# An antibody Fv against a Campylobacter avium NifU domain protein

The starting design is an antibody Fv that sits over the N-terminal loop and adjoining helix of its target, a NifU domain protein and possible thioredoxin from Campylobacter avium. All structures and effects here are computed, and none has been confirmed by experiment.

Target: MIPFSDEELVEPVKNTLAKQLHILERDGGGLEFLGVKQGVVYVRLTGACKSCVASETTLKHSLQRQLRIDIHPDLSIVNLSGGKDEFERL

Starting design: VH: QVQLVQSGAEVRKPGASTKVSCKASGYTFTDYYMHWVRQAPGQGLEWMGIIYPKDGRTTYAQKLQGRVTMTRDTSTSTVYMELSSLRSEDTAVYYCARQIDTPRGSTWVFAYWGQGTLVTVSS VL: QSVLTQPSSVSGTPGQRVTISCSGSSSNIGNSYVNWYQQLPGTAPKLLIYGNNKRPSGVPDRFSGSKSGTSASLAISGLQSEDEADYYCAAIDFSQSSLVFGGGTKLTVL

The predicted pose of the binder on its target:
């Protein structure tokens, strides 16, 4: 269990995701941070990746691995294709 | 009127263990995280660990891993900190501290403190 | 060595404004809120500032906090003799899953 609250996680999550953003943009992708709820990081992955070696699943796992390295091993990441509207309904 | 009342001062020899108690009152014990912080004489504050009383889960400071154990008894609203293999540098005042009342964003903000328990380790 | 760096002492006269600096890194202050604690001689610490700049109930508005990058500052305006105490900054260090404190600053009111 993660001893940090969702509010305490927002800034470090944003910083970790920002560091990874250049990799996504290189391959034509994008990322929107939606928020953190109960130790789960919610994002919306955007853009089409024309020459990307990685699938959406692989990119999600790479982001999750970096979040776990930088912040806490029990963090997870979820892609919500419905964006902010879907996140606010959670 | 949150109150945290700690057990009394102790004198221990090197190699022994100490177990300090912190009895909470004035709030719902299981709803708030509790921390332990120590202060060697004339020195600064050092965080030791956190416990969530609802389920007993803990995280300890890396330098104390293997020597510190934090537990709680929900029937008495009491948190315990046990430190083993005591050394002279473990001489300190030990504090329990509870998180602030504010909304769920403030687990690591210590708004309420016990009175402190001096543990002296001497041969 | 404390993880967060504070001056060991500062001094001022009644009515003056003093500041206490706190320097950290991207793994702590750069990624988290900074809190400040006041410790009067012979007493437990008391929460003075949380969330970088918020005062809990009962703390006078002459105490203020700020954060920029990996550094934070506590300012005390209208200095009073009862402000003579030790002051500690604190922040989560995510690389250690822990809270780290500064080494403390002794404020002397002259």
């Amino acid at each position: 269990m993660i001893p940090f609250s969702d509010e305490e996680l927002v800034e470090p999550v944003k910083n970790t995701l920002a560091k990874q953003l250049h990799i996504l943009e290189r391959d034509g992708g994008g990322l929107e941070f939606l928020g953190v709820k109960q130790g789960v990081v919610y994002v919306r992955l955007t853009g089409a990746c024309k020459s990307c070696v990685a699938s959406e699943t692989t990119l999600k796992h790479s982001l999750q691995r970096q979040l776990r390295i930088d912040i806490h091993p029990d963090l997870s990441i979820v892609n919500l294709s419905g964006g902010k509207d879907e996140f606010e309904r959670l | 009127q949150v109150q945290l009342v700690q057990s009394g001062a102790e004198v221990r020899k090197p190699g022994a263990s100490t177990k300090v108690s912190c009895k909470a009152s004035g709030y719902t014990f299981t709803d708030y995280y509790m921390h332990w912080v120590r202060q060697a004489p004339g020195q600064g504050l050092e965080w030791m660990g956190i416990i969530y009383p609802k389920d007993g889960r803990t995280t300890y400071a890396q330098k104390l891993q293997g020597r510190v154990t934090m537990t709680r008894d929900t029937s008495t609203s009491t948190v315990y900190m046990e430190l083993s293999s005591l050394r002279s540098e473990d001489t300190a005042v030990y504090y329990c501290a509870r998180q602030i009342d504010t909304p769920r964003g403030s687990t690591w903000v210590f708004a309420y403190w016990g009175q402190g328990t001096l543990v002296t380790v001497s041969s | 060595q404390s993880v967060l760096t504070q001056p060991s002492s500062v001094s001022g006269t009644p009515g003056q404004r003093v500041t206490i600096s706190c320097s950290g890194s991207s793994s702590n202050i750069g990624n988290s809120y900074v809190n400040w604690y006041q410790q009067l001689p012979g007493t437990a610490p008391k929460l003075l500032i949380y969330g970088n700049n918020k005062r809990p109930s009962g703390v006078p508005d002459r105490f203020s906090g700020s954060k920029s990058g990996t550094s934070a500052s506590l300012a005390i305006s209208g200095l009073q003799s009862e402000d003579e105490a030790d002051y500690y900054c604190a922040a989560i260090d995510f690389s250690q899953s822990s809270l780290v404190f500064g080494g403390g600053t002794k404020l002397t009111v002259l």

Binder residues carry HC or LC, for heavy or light chain, and residues without a prefix are the target's. Numbering runs sequentially along each chain, without an antibody scheme.

CDR-H3 lies along the target's N-terminal segment. The backbone of HC Gly105 hydrogen-bonds to Ser5, and the backbones of HC Thr107 and HC Trp108 to Glu8. HC Trp108 also bonds to the Pro3 backbone and packs against Pro3, Phe4 and Glu8, while HC Arg57 rests on Met1.

In CDR-L3, LC Ile92 meets Phe4 and Glu8, and LC Phe94 lies against Phe4, Pro12 and Ile71. Farther along the helix, LC Asn31 touches Pro12, and both it and the LC Gly30 backbone hydrogen-bond to Asn15. Each mutant is built on the best design so far, the incumbent, and compared with it.

## CDR-L3 and the flanks of the site

After LC Ser95Asp + LC Ser97Asp, the binder is predicted to show a large loss in affinity. LC Ser95 only grazes Asp70, and LC Ser97 grazes Phe4, Ile71 and His72. The mutant has no reliable pose, but carboxylates beside an acid and a largely hydrophobic patch are plausibly unwelcome.

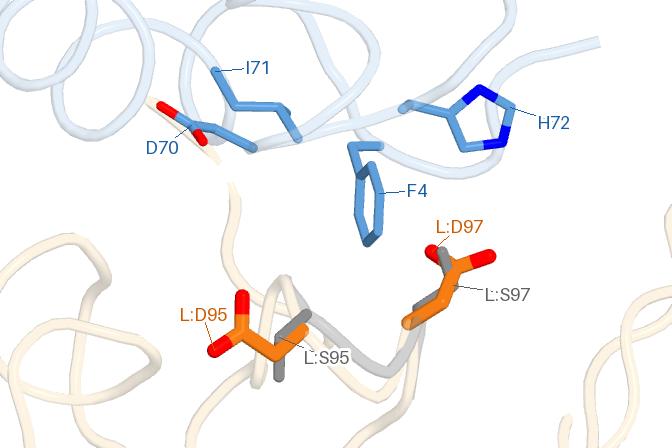
LC Ser95Asp + LC Ser97Asp laid onto the earlier pose near Phe4, Asp70, Ile71 and His72, with old side chains gray, new ones orange and target residues blue. The close-ups each come from a single predicted structure, whose polar contacts are dashed; some don't hold up in repeat predictions, and the text doesn't count them.

HC Ile50Thr + HC Gly105Ser leaves predicted affinity about as it is. HC Ser105 keeps the backbone bond to Ser5 and adds packing on Glu7, while HC Thr50 loses the isoleucine's faint touch on Pro3. Either both changes are minor or they cancel. The starting design remains the incumbent.

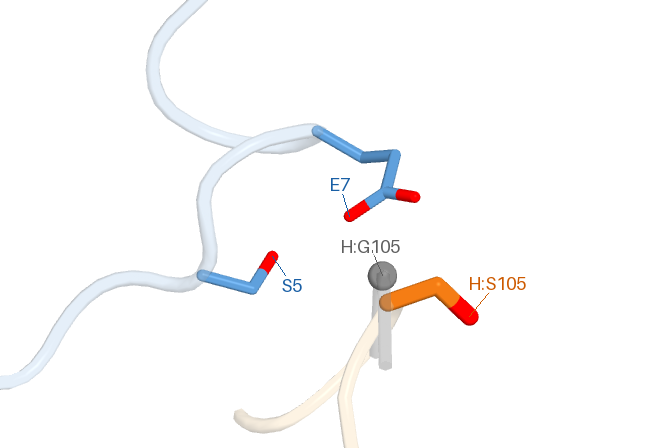
HC Gly105Ser with Ser5 and Glu7.

Relative to the incumbent, HC Arg104Phe + LC Phe94Met is predicted to bind far worse. No dependable pose emerges. HC Arg104 merely brushes Ser5, so I suspect the loss of the LC Phe94 ring, whose broad, rigid face a flexible methionine may not reproduce.

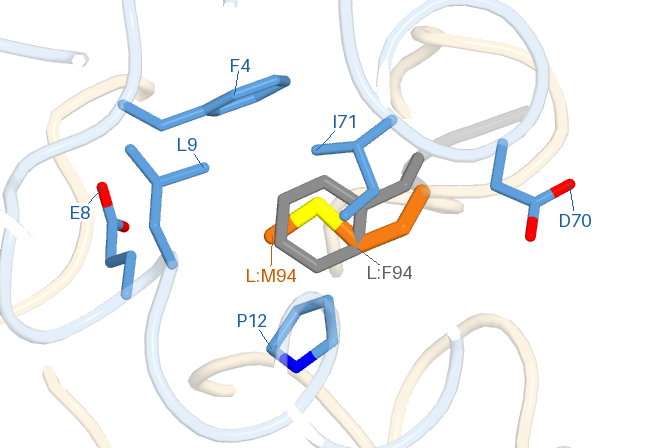
LC Phe94Met with Phe4, Pro12, Ile71 and their neighbors.

With HC Asp101Gly + LC Asn31Leu, computed affinity improves over the incumbent. LC Leu31 gives up the asparagine's hydrogen bond and packs on both Pro12 and Asn15, while LC Phe94 slips off Ile71. An exposed hydrogen bond competes with water, so covering the helix with a nonpolar side chain may be worth more. HC 101 makes no steady contact in either form, though glycine could alter the loop. Both replacements are carried forward.

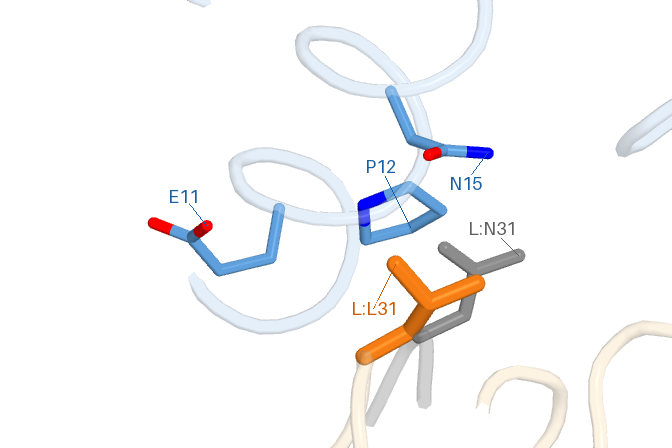
LC Asn31Leu with Glu11, Pro12 and Asn15.

## CDR-H3 along Pro3 to Glu8

The predicted effect of HC Thr102Ser + HC Trp108Asn on binding is positive. HC Asn108 loses the indole's packing on Phe4, but keeps the bonds to the Pro3 backbone and Glu8 and adds a side-chain bond to Glu8. HC Tyr33 and HC Ile50 now pack on Met1, and HC Thr59 bonds to its backbone. The smaller residue may let the N-terminus settle against the heavy chain. HC 102 stays clear of the target, and this pair joins the incumbent.

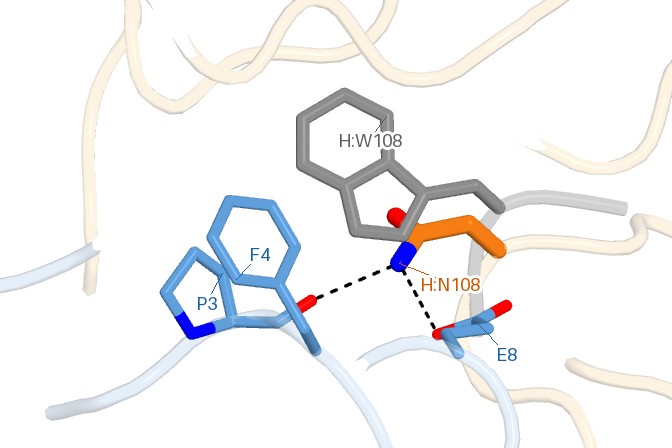
HC Trp108Asn with Pro3, Phe4 and Glu8.

After HC Thr107Arg + HC Asn108Tyr, the binder is expected to lose affinity. HC Arg107 bonds to the Pro3 backbone and spreads over Pro3, Phe4 and Ser5, while HC Tyr108 reaches Phe4 but lacks the asparagine's side-chain bonds. Although CDR-L1 gains backbone bonds to Asn15, the newly formed Met1 contacts all vanish. Extra bulk here seems to displace the N-terminus.

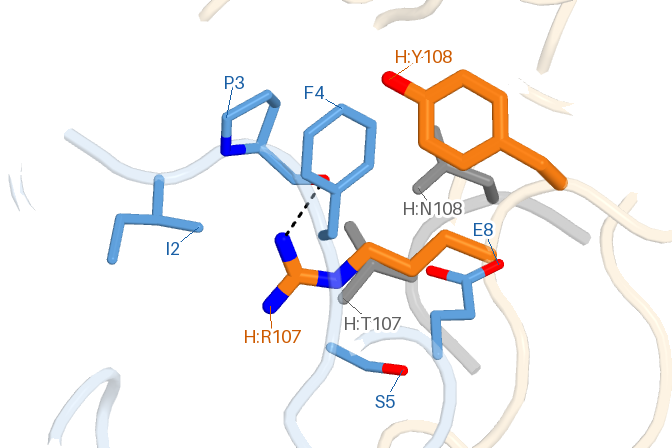
HC Thr107Arg + HC Asn108Tyr with Ile2, Pro3, Phe4, Ser5 and Glu8.

HC Asp55Phe + HC Asn108Trp greatly weakens predicted affinity. The restored tryptophan packs on Pro3 and Phe4 again, and HC Tyr52 picks up Met1, but HC Ile50 and HC Thr59 let go of the N-terminus. That fits the idea of crowding at HC 108. HC 55 has no steady contact before or after, so the contacts cannot tell us its share of the loss.

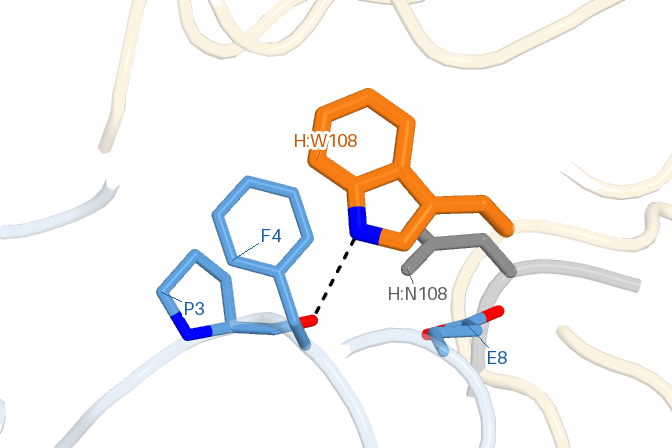
HC Asn108Trp with Pro3, Phe4 and Glu8.

Against the incumbent, HC Thr107Gln + LC Phe94Val is modelled as binding far worse. HC Gln107 reaches the Pro3 backbone, Phe4 and Ser5, but the backbones of both HC 107 and HC 108 release Glu8. LC Val94 touches Pro12 and Ile71 but falls short of Phe4. Either the lost hold on the carboxylate or the lost aromatic contact could be costly.

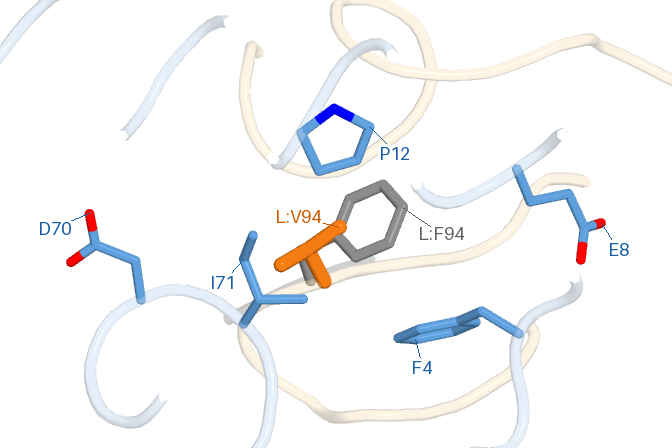
LC Phe94Val with Phe4, Glu8, Pro12, Asp70 and Ile71.

## The light chain over Pro12 and Ile71

With HC Ser106His + LC Phe94Trp, computed affinity is diminished. The indole adds Glu8, Leu9 and Ile71 to the phenylalanine's contacts with Phe4 and Pro12, and LC Tyr33 gains a hydrogen bond to Glu7. HC 106 stays marginal as either residue. The contacts do not explain the decline, and a wider footprint is evidently no guarantee of a better fit.

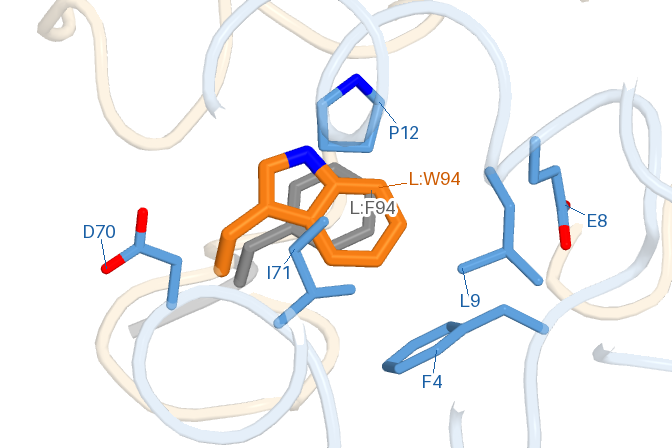
LC Phe94Trp with Phe4, Glu8, Leu9, Pro12, Asp70 and Ile71.

The modelled effect of LC Leu31Ile + LC Ser97Tyr is strongly negative. In the incumbent, LC Ser97 hydrogen-bonds to the Ile71 backbone, and tyrosine trades that for packing on Ile71, His72 and Pro73. LC Ile31 keeps Pro12 but loses Asn15, perhaps because it branches closer to the backbone than leucine. The damage could come from either site.

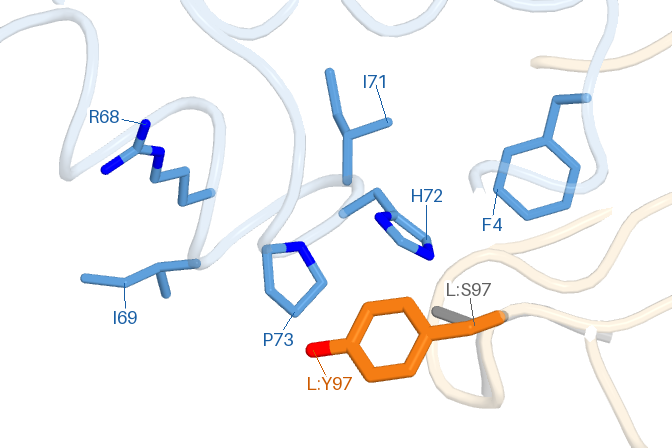
LC Ser97Tyr with Phe4, Ile71, His72, Pro73 and their neighbors.

## Around Pro3 and Phe4

After HC Thr59Trp + LC Leu99Phe, the binder is predicted to gain affinity. HC Trp59 gives up the threonine's bond to the Met1 backbone, keeps Pro3, and extends to His72 and Pro73. LC Phe99 packs on Pro3 and Phe4, where leucine had no steady contact, and HC Ile50 also closes on Pro3. Aromatic faces pack well against proline rings, which may explain the gain.

Meanwhile, side-chain bonding to the Pro3 backbone and Glu8 passes from HC Asn108 to HC Thr107, leaving the asparagine with only its backbone bond to Glu8. This mutant becomes the incumbent.

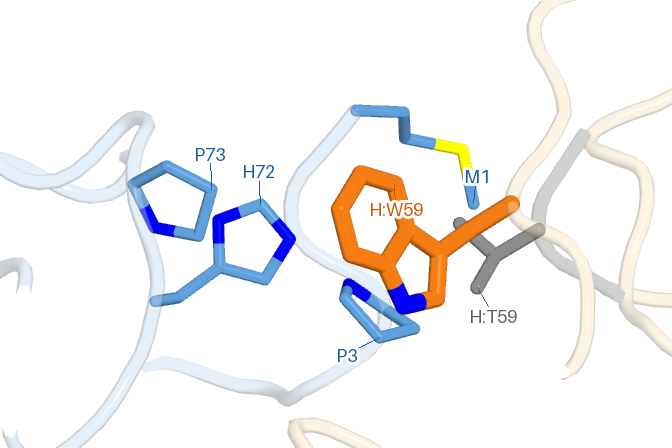
HC Thr59Trp with Met1, Pro3, His72 and Pro73.

HC Asn108Thr + LC Phe94Lys sharply weakens expected affinity. The mutant cannot be placed with confidence. In the incumbent, LC Phe94 again covers Phe4, Pro12 and Ile71, and burying a charge there would probably be expensive. Threonine's branching might also disturb the backbone that holds Glu8.

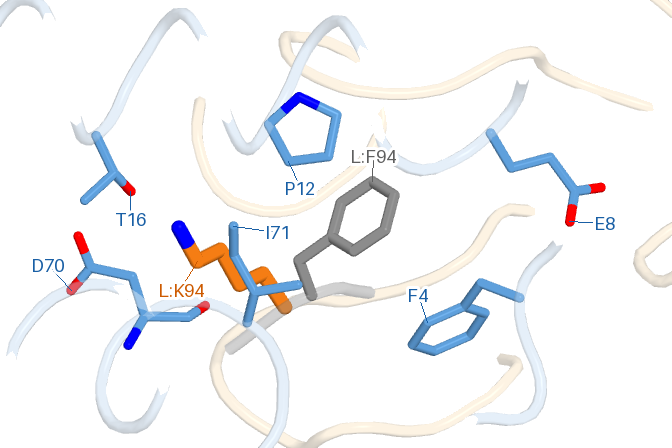
LC Phe94Lys laid onto the earlier pose near Phe4, Glu8, Pro12 and Ile71.

Relative to the incumbent, HC Arg104Lys + LC Tyr33Leu is predicted to bind about the same. Lysine keeps the arginine's charge and its glancing contact with Ser5, while leucine drops the tyrosine's faint touch on Glu7. Both positions look peripheral, and the incumbent stays.

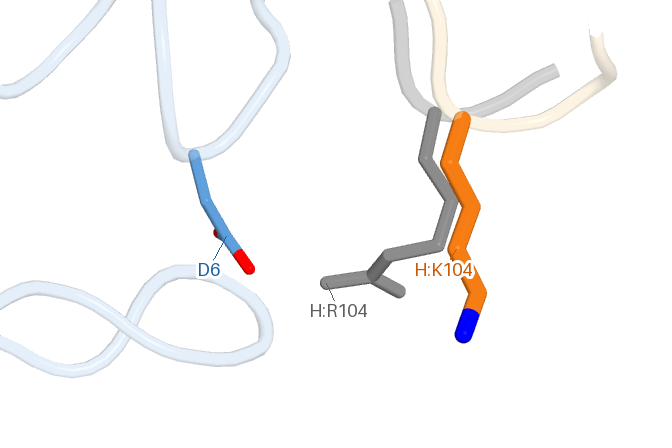
HC Arg104Lys with Asp6.

With HC Asn108Lys + LC Phe94Val, computed affinity falls steeply. There is no trustworthy pose to inspect. Valine at LC 94 failed to reach Phe4 earlier and may do so again. Lysine could in principle pair with Glu8, but nothing suggests that it makes up for the missing ring.

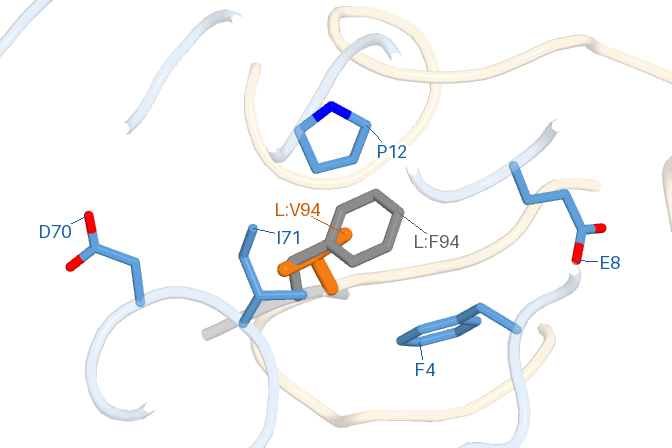
LC Phe94Val among Phe4, Glu8, Pro12, Asp70 and Ile71.

The predicted effect of HC Tyr33Leu + LC Ser98Asp is negative. HC Tyr33 packs on Met1, which leucine hardly reaches. LC 98 skims Phe4 as either residue, and LC Ser97 gains packing there. Thinner cover for the methionine, or another acid near an acidic target, could account for the loss.

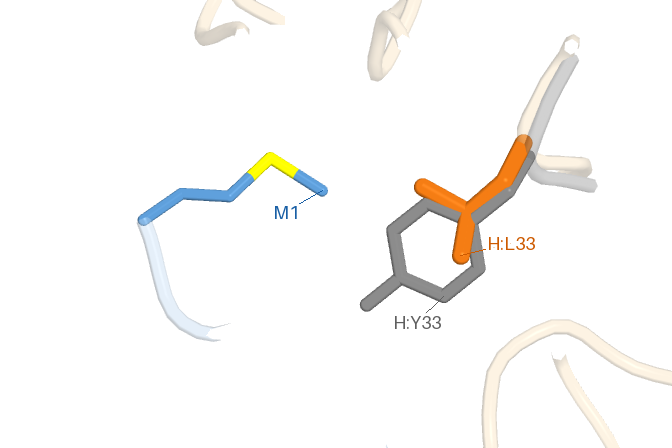
HC Tyr33Leu with Met1.

After HC Trp59Tyr + LC Phe99Arg, the binder is expected to show a large loss in affinity. HC Tyr59 keeps Pro3 but not His72 or Pro73. LC Arg99 swaps packing on Pro3 and Phe4 for a bond to the Pro3 backbone and a salt bridge with Glu8. CDR-L1 picks up Asp70 and Glu11, but HC Tyr33 and HC Ile50 leave the N-terminus. The new polar contacts apparently do not repay the lost nonpolar enclosure.

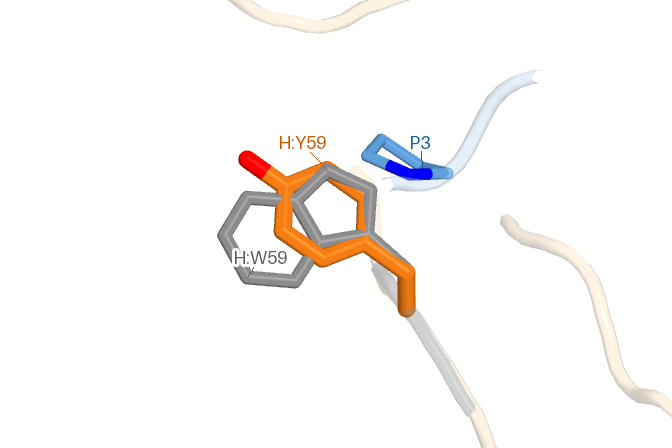
HC Trp59Tyr with Pro3, the old binder laid onto the new pose.

LC Ile92His + LC Phe94Gly severely weakens predicted affinity. No convincing pose remains. Both original side chains pack on Phe4, so making one more polar and removing the other probably strips much of the light chain's hydrophobic contact.

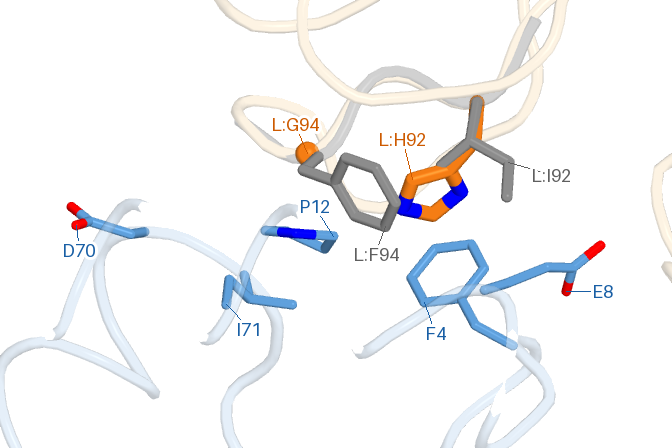
LC Ile92His + LC Phe94Gly laid onto the earlier pose near Phe4, Glu8, Pro12 and Ile71.

Compared with the incumbent, HC Ser106Asn + LC Phe94Ser is modelled as binding far worse. Its placement is again uncertain. HC Ser106 scarcely contacts Glu8, so the likelier cause is a small polar serine replacing the ring that covers Phe4, Pro12 and Ile71.

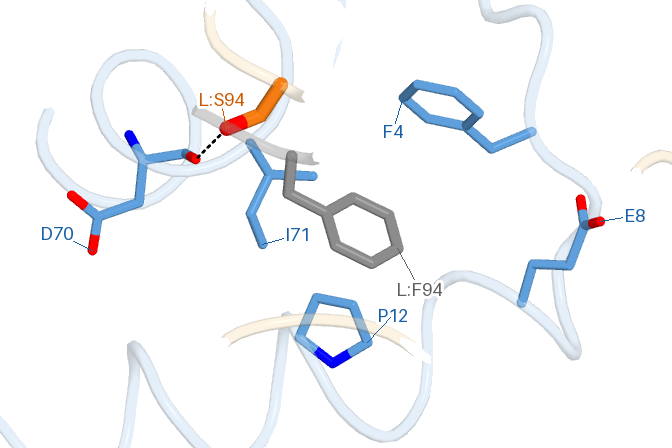
LC Phe94Ser with Phe4, Glu8, Pro12, Asp70 and Ile71.

## What this surface asks of a binder

The best design overall carries HC Thr59Trp + HC Asp101Gly + HC Thr102Ser + HC Trp108Asn + LC Asn31Leu + LC Leu99Phe. Its interface is modelled with confidence, and it is predicted to bind far better than the start.

Final design: VH: QVQLVQSGAEVRKPGASTKVSCKASGYTFTDYYMHWVRQAPGQGLEWMGIIYPKDGRTWYAQKLQGRVTMTRDTSTSTVYMELSSLRSEDTAVYYCARQIGSPRGSTNVFAYWGQGTLVTVSS VL: QSVLTQPSSVSGTPGQRVTISCSGSSSNIGLSYVNWYQQLPGTAPKLLIYGNNKRPSGVPDRFSGSKSGTSASLAISGLQSEDEADYYCAAIDFSQSSFVFGGGTKLTVL

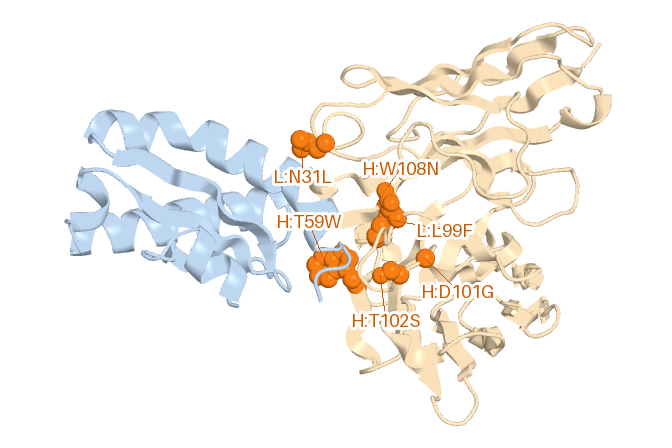
The whole final complex, with the target pale blue, the binder pale orange and the side chains that differ from the start as orange spheres.

Because the replacements came in pairs, preferences at single positions are inferences. The predictions favor a nonpolar enclosure for Met1, Pro3 and Phe4. HC Tyr33, HC Ile50 and HC Arg57 cover Met1, the large ring of HC Trp59 spans Pro3, His72 and Pro73, and LC Phe99 and LC Ile92 close on Phe4. They favor phenylalanine at LC 94, against Phe4, Pro12 and Ile71. Every mutant that changes it fares worse, even with tryptophan. Leucine at LC 31 suits the helix face at Pro12 and Asn15.

For the polar contacts, the predictions favor compact residues. The HC Gly105 backbone holds Ser5, HC Thr107 and HC Asn108 hold Glu8, and LC Ser97 bonds to the Ile71 backbone. HC 104 and LC 33 appear to allow some latitude.

The changes to avoid, on this computed evidence, are bulky side chains at HC 107, HC 108 or LC 97, added acids in CDR-L3, and charged or small residues in place of the rings at LC 94 and LC 99, even when a salt bridge is on offer.